Substitutions in a nanobody directed at a deazaflavin-dependent oxidoreductase

The surface covered by the nanobody comprised several strands and adjoining loops, drawn from the two ends and the middle of the target chain. It mixed charged and polar side chains with aliphatic ones. The target was a nitroreductase family deazaflavin-dependent oxidoreductase from an unclassified Nocardioides, and the sequence used may represent a single domain.

Target sequence: MITSRGAKSGKLRKNPVMRVEKDGVYAAVASKGGAPEHPEWYHNFLADPVVQLQDGPEPALYRARVAEGEERAEWWERAVAQYRPYASYQEKTDREIPVFLLEPVDG

Starting nanobody (VHH): QVQLQESGGGLVQAGGSLRLSCAASGSSLSLRAMGWYRQAPGKQREFVAISARSQTLYAGSVKGRFTISRDNAKNTVYLQMNSLEPEDTAVYYCNVYRGITEYWGQGTQVTVSA

Predicted structure:
Amino acid sequence: MITSRGAKSGKLRKNPVMRVEKDGVYAAVASKGGAPEHPEWYHNFLADPVVQLQDGPEPALYRARVAEGEERAEWWERAVAQYRPYASYQEKTDREIPVFLLEPVDG
Amino acid sequence: QVQLQESGGGLVQAGGSLRLSCAASGSSLSLRAMGWYRQAPGKQREFVAISARSQTLYAGSVKGRFTISRDNAKNTVYLQMNSLEPEDTAVYYCNVYRGITEYWGQGTQVTVSA
């Protein structure tokens, strides 16, 4: 579960996402089932990269950034391995589906 | 309850510098992260920078020009703004996290003239 600030409203938004994780870093895949537009939370993460993520009993703070180049390619493969329909979603749309990486904010 | 007070805003010419300060006060302060957001007239509030214990993050538009720092003993965060541009004109808001709960300051105006 990811909680982020709405880019337009400023209010907190909760979004369930597929669990794609390695070494405490998470990927949030902005697939929206292959729709032509990005999901609303894509814009929210760009406007405010400080998000909350809950994978277990307690939420924690993370920072979101867009993966690019080889890093994106590695995480995309990991995401497809976890949830194969992502490959089909990419075929449905002309947009390159963004992959956000969520890295822990320590402390 | 955490209360925040920003200071250091003002009018500066393009290419100039300003240093913003934000002091947090309240009982039982253990602040996970402290940061800055800004809001220009007619625009939505946008992220500027955040300082966690060992990590910093900057918005792309300010990276290389702005530097965030903090003094944990004083529960104070600073924003050194160099090479200011008119597009940096905004009300700058301090933002802090105690755990996952966030608190906001009242804002300080920064105006950059051409």

Every structure was computed, and every statement about binding was inferred from those predictions without any measurement. Residues were numbered sequentially along each chain, not by an antibody scheme. A script chose the substitutions, and each mutant was built on and compared with the best design so far, called the incumbent. The first incumbent was the starting nanobody, which could not be placed confidently on the target.

Mutant 1. With L31N, in CDR1, the modelled interface improved. The nanobody now took up a defined position, in which the new asparagine only grazed target G107, the last residue of the chain. Replacing an exposed hydrophobic side chain with a small polar one may have suited the rim of the site, but so faint a contact did not explain the gain. L31N was carried forward.

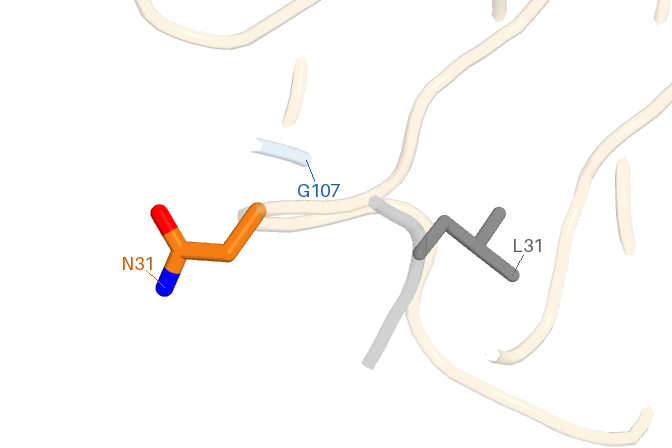
L31N near target G107, with the old binder laid onto the new pose; in the close-ups the old side chain is gray, the new one orange and target residues blue. These views use one predicted model apiece and draw its polar contacts as dashes; some don't hold up in repeat predictions, and the text doesn't count them.

Mutant 2. R53Y, in CDR2, caused a sharp deterioration of the modelled interface. In the incumbent, R53 had rested against target D106 and used its backbone to hydrogen-bond with D106 and with the backbone of G107. The mutant had no reliable pose. A positive side chain plausibly suited this acidic end of the target better than a neutral ring, although the hydrogen bonds themselves had not required arginine.

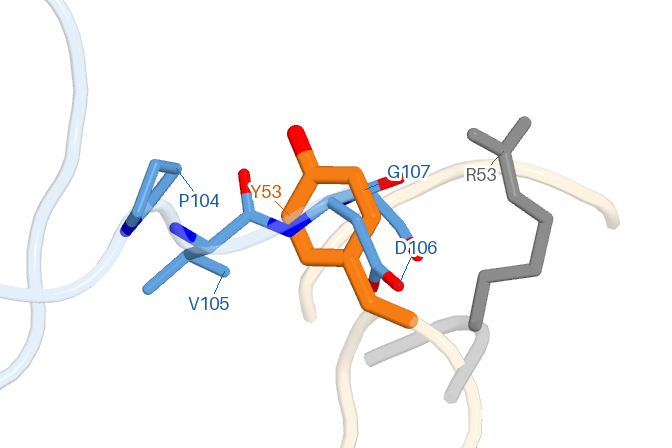
R53Y laid onto the earlier design's pose, beside target P104, V105, D106 and G107.

Mutant 3. Y58H/I100F changed CDR2 and CDR3 together, and the modelled interface deteriorated. Nanobody Y58 had made no consistent contact, whereas I100 had lain against target Q52, P59, A60 and L61. The mutant could not be positioned with confidence, so there were no new contacts to examine and neither substitution could be singled out.

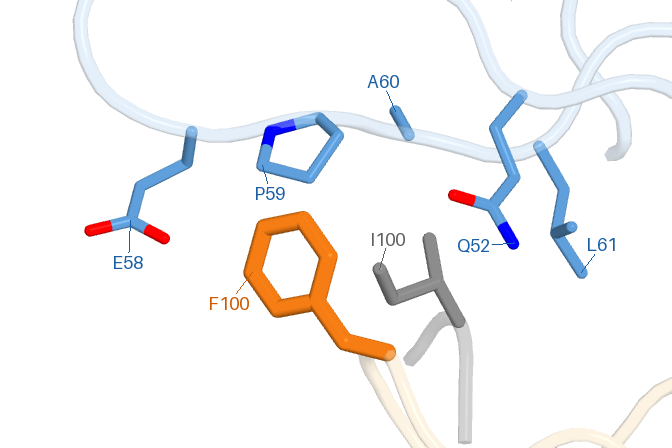
I100F laid onto the earlier design's pose, with target Q52, E58, P59, A60 and L61.

Mutant 4. The pair R32K/Y97F, in CDR1 and CDR3, made the modelled interface deteriorate. Nanobody F97 sat on target V50 and L61 just as the tyrosine had, while K32 lost the marginal contact that arginine had made with target G107. The hydrogen bond from the backbone of nanobody R53 to target D106 also disappeared. Two conservative changes thus appeared to disturb a neighboring loop, though their separate effects were unknown.

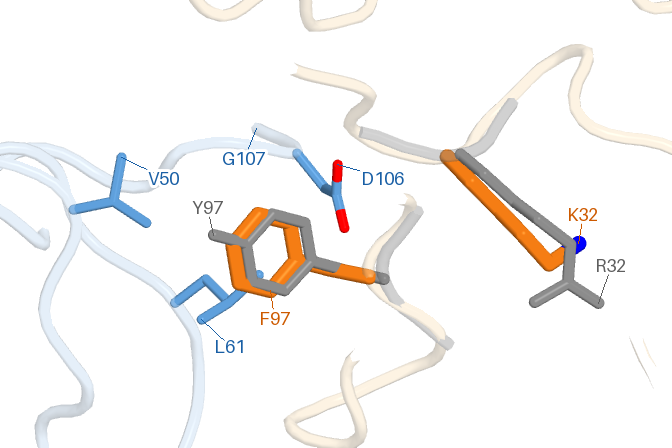
Y97F and R32K, with target V50, L61, D106 and G107.

Mutant 5. A52G/L57Y/I100F, with two substitutions in CDR2 and one in CDR3, improved the modelled interface. Nanobody G52, like the alanine, only brushed target V105, D106 and G107. Where L57 had touched target P49 and R63, Y57 lay along R63, E103, P104 and V105 and hydrogen-bonded to the backbone of P104. F100 left target P59 and A60, kept Q52 and L61, and reached T3, S4, R5, L12, V50 and V51, with its backbone hydrogen-bonding to R5.

Elsewhere, nanobody I50 met target V105, the Y58 backbone bonded to target R63, and R53 formed a backbone-to-backbone bond with target D106 in place of its earlier one. Nanobody Q44 lost its contact with target K8, and Q55 its bond to P104. The two rings probably helped by covering more of the strand surface. However, I100F had also been part of the unsuccessful mutant 3, so the credit belonged to the combination. All three substitutions entered the incumbent.

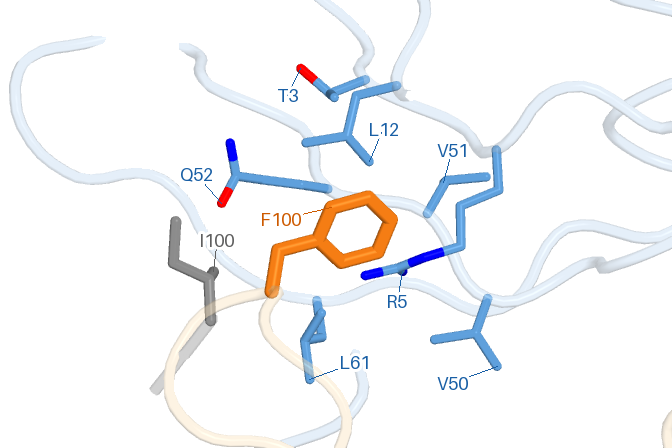
I100F among target T3, R5, L12, V50, V51, Q52 and L61.

Mutant 6. After the single CDR1 substitution A33E, the modelled interface deteriorated severely. The alanine had sat at the edge of contact with target L61, V105 and G107, and with glutamate no dependable pose remained. A longer, charged side chain was probably hard to accommodate beside these nonpolar residues and the nearby acidic chain end.

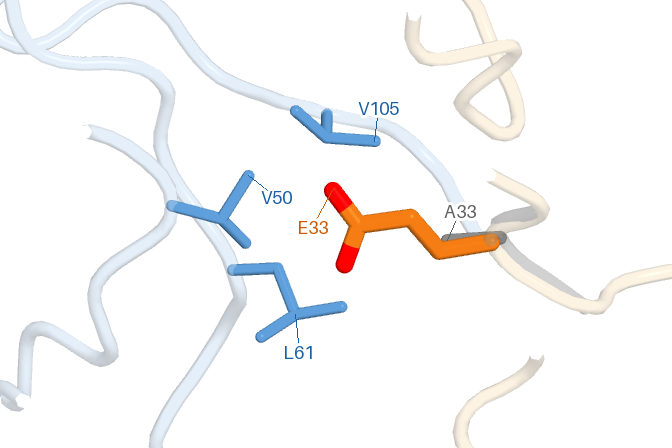
A33E laid onto the earlier design's pose, near target V50, L61 and V105.

Mutant 7. N31A/Y57Q, in CDR1 and CDR2, led to a large deterioration in the modelled interface. Nanobody A31 grazed target G107 as the asparagine had. Q57 kept the contact with target R63 and the hydrogen bond to the P104 backbone, but no longer lay against E103, P104 and V105. This suggested that the broad face of the tyrosine ring mattered beyond its hydrogen bond, although a contribution from N31A could not be excluded.

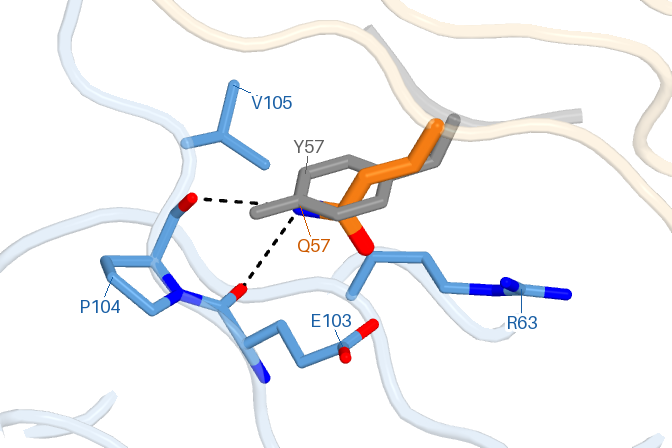
Y57Q beside target R63, E103, P104 and V105.

Mutant 8. I50L exchanged one CDR2 side chain for its isomer, and the modelled interface deteriorated markedly. The leucine still touched target V50 and V105, but nanobody Y57 lost its packing against target E103 and P104 along with its hydrogen bond to P104. New contacts of nanobody Q44 with target K8, the R53 backbone with D106, and F100 with P59 did not compensate. The β-branched shape of isoleucine seemed to support the seating of Y57 in a way that hydrophobicity alone could not.

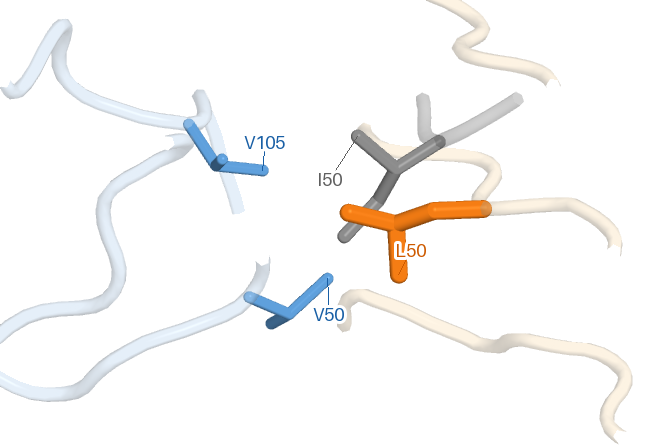
I50L against target V50 and V105.

Mutant 9. Y58E/G99Y/E102D altered one position in CDR2 and two in CDR3; the modelled interface deteriorated. Nanobody E58 no longer made the backbone hydrogen bond to target R63. Y99 reached target P59, whereas the glycine had only skimmed L61. The shorter D102 retained the salt bridge to target R5 and was no longer close to the like-charged D48, but it stopped packing against R5. Nanobody F100 also lost its contacts with target S4 and R5, including the hydrogen bond. CDR3 had apparently shifted, although no single substitution could be held responsible.

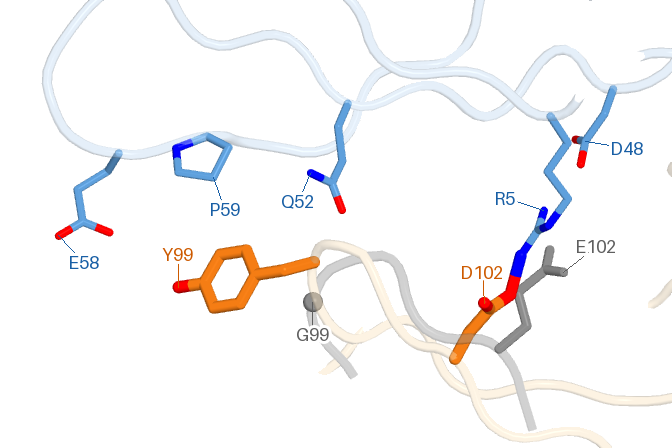
E102D and G99Y, with target R5, D48, Q52, E58 and P59.

Mutant 10. With I50M/G99L, in CDR2 and CDR3, the modelled interface deteriorated greatly. The incumbent had placed I50 on target V50 and V105 and G99 just within reach of L61, but the mutant had no trustworthy placement. Methionine, like leucine, lacked the β-branch at position 50, and a side chain at position 99 may have restricted the loop. Either could have accounted for the result.

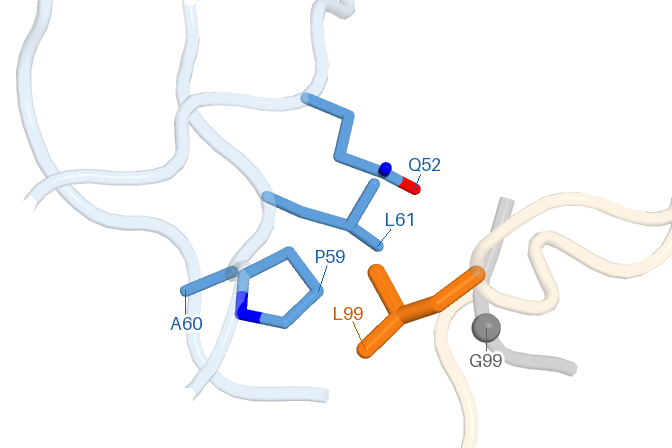
G99L near target Q52, P59, A60 and L61.

Mutant 11. R53Y/G99F, again in CDR2 and CDR3, gave a deterioration of the modelled interface. This time Y53 held the packing and the backbone-to-backbone bond with target D106, and the backbones of Y53 and nanobody S54 each added a bond to it. The salt bridge that arginine had made to D106 was lost. F99 only grazed target Q52, and nanobody F100 again let go of target S4 and R5. The same loss had accompanied G99Y, which suggested that glycine at position 99 helped its neighbor to seat, although this was never tested alone.

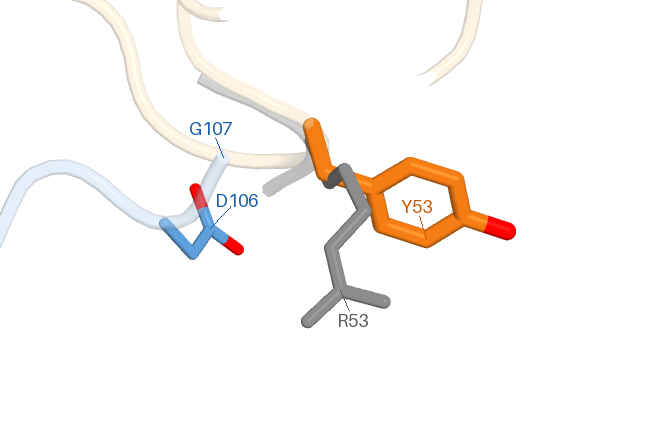
R53Y beside target D106 and G107.

Mutant 12. The adjacent CDR2 substitutions G52Y/R53K made the modelled interface deteriorate steeply. Nanobody G52 had lain just clear of target V105, D106 and G107, while R53 had engaged D106 through packing, a backbone bond and a salt bridge. No confident arrangement was found for the mutant. Since lysine preserved the charge, crowding by the tyrosine was the likelier cause, though the pair did not establish it.

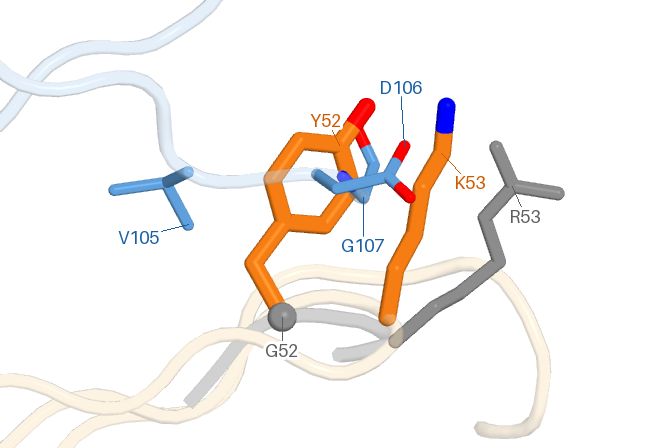
G52Y and R53K laid onto the earlier design's pose, with target V105, D106 and G107.

Mutant 13. G52L was tested alone in CDR2, and a large deterioration of the modelled interface followed. The glycine's close approach to target V105, D106 and G107 gave way to an undefined pose, showing that a bulky residue here was enough to upset the model. Only glycine and alanine had given defined complexes, probably because CDR2 passed too near the target's tail to leave room for more.

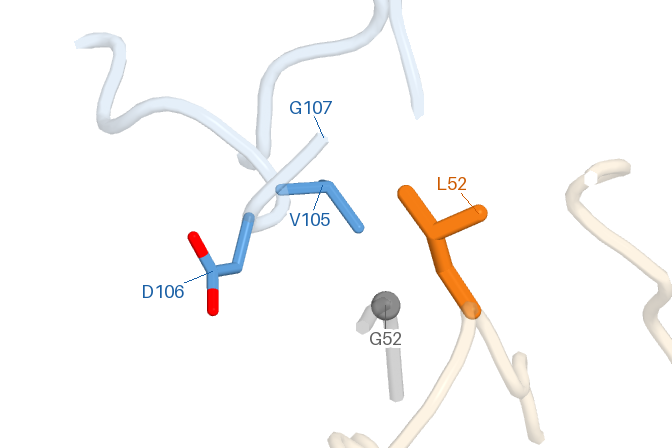
G52L beside target V105, D106 and G107.

Mutant 14. Under the triple CDR3 substitution Y97F/F100P/T101D, the modelled interface deteriorated. Nanobody F97 again kept target V50 and L61. P100 gave up all the packing of the phenylalanine and its bond to target R5, leaving a backbone hydrogen bond to Q52. D101 lost the threonine's slight contact with R5. Nanobody E102 stopped packing on R5 and moved away from target D48, while framework R45 came near the like-charged R5. Added backbone bonds from nanobody R53 and S54 to target D106 did not offset these changes, of which the missing ring was the most plausible cause of the decline.

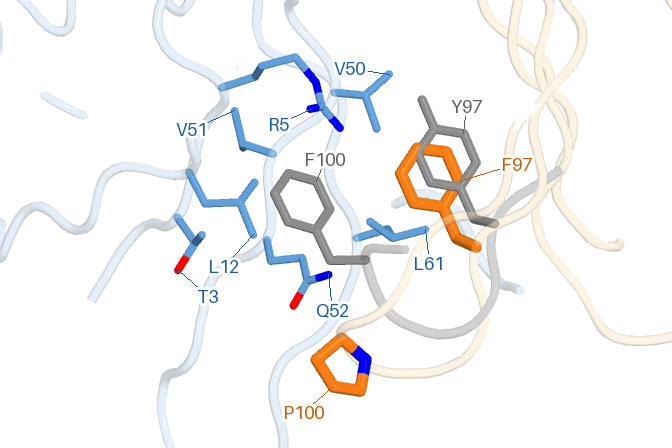
F100P and Y97F, with target T3, R5, L12, V50, V51, Q52 and L61.

Mutant 15. Q55M/E102R, in CDR2 and CDR3, brought an improvement in the modelled interface. Nanobody Q55 had hydrogen-bonded to the backbone of target D106, whereas M55 packed against D106 and bonded to it through its own backbone, as did R53 and S54. The charge reversal at position 102 exchanged partners. Glutamate had paired with target R5 while lying near D48, and arginine paired with D48 while still packing on the like-charged R5. Because each arrangement combined an attraction with a repulsion, charge alone did not explain the gain, and the closer hold on D106 may have contributed. Both substitutions were retained.

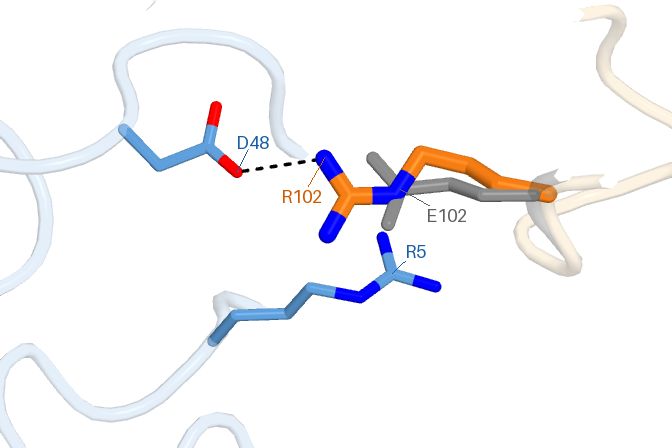
E102R with target R5 and D48.

Mutant 16. Y58H/T101D, in CDR2 and CDR3, left the modelled interface essentially unchanged. Nanobody H58 preserved the backbone hydrogen bond to target R63, and D101 brushed target R5 as the threonine had. Neither side chain appeared to do much at the interface in this setting, and the incumbent was kept.

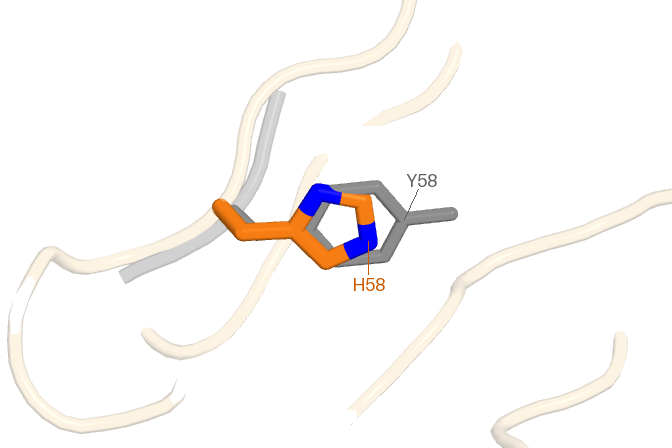
Y58H, with no target residue close enough to be drawn.

The best design overall was mutant 15, which carried L31N/A52G/Q55M/L57Y/I100F/E102R. Its modelled interface was greatly improved over the start, although it was predicted with only moderate confidence.

Final nanobody: QVQLQESGGGLVQAGGSLRLSCAASGSSLSNRAMGWYRQAPGKQREFVAISGRSMTYYAGSVKGRFTISRDNAKNTVYLQMNSLEPEDTAVYYCNVYRGFTRYWGQGTQVTVSA

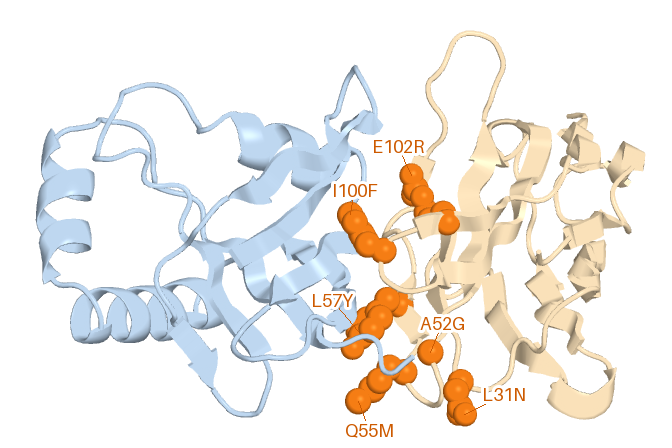
The whole final complex, with the target pale blue, the binder pale orange and the side chains that differ from the start as orange spheres.

For this target, the predictions favored two aromatic side chains on the nanobody: phenylalanine at 100, spanning the strands from target T3 and R5 to V50 and L61, and tyrosine at 57, lying along target R63 and E103 to V105. They also favored isoleucine at 50 against target V50 and V105, with Y97 covering V50 and L61. Target D106 was best held by the backbone of nanobody residues 53 to 55, with arginine at 53 and methionine at 55. Arginine at 102, introduced together with that methionine, paired with target D48. Asparagine was preferred to leucine at 31. The unvaried framework added Y37 against target D48, F47 against P49 and V50, and a hydrogen bond from Q44 to the A7 backbone.

The predictions argued against bulk at nanobody position 52, glutamate at 33 and even a close analogue of isoleucine at 50. Less directly, they disfavored replacing glycine at 99 or removing the rings at 57 and 100. Small residues with little contact of their own appeared to be worth preserving wherever the binder's loops passed close to the target.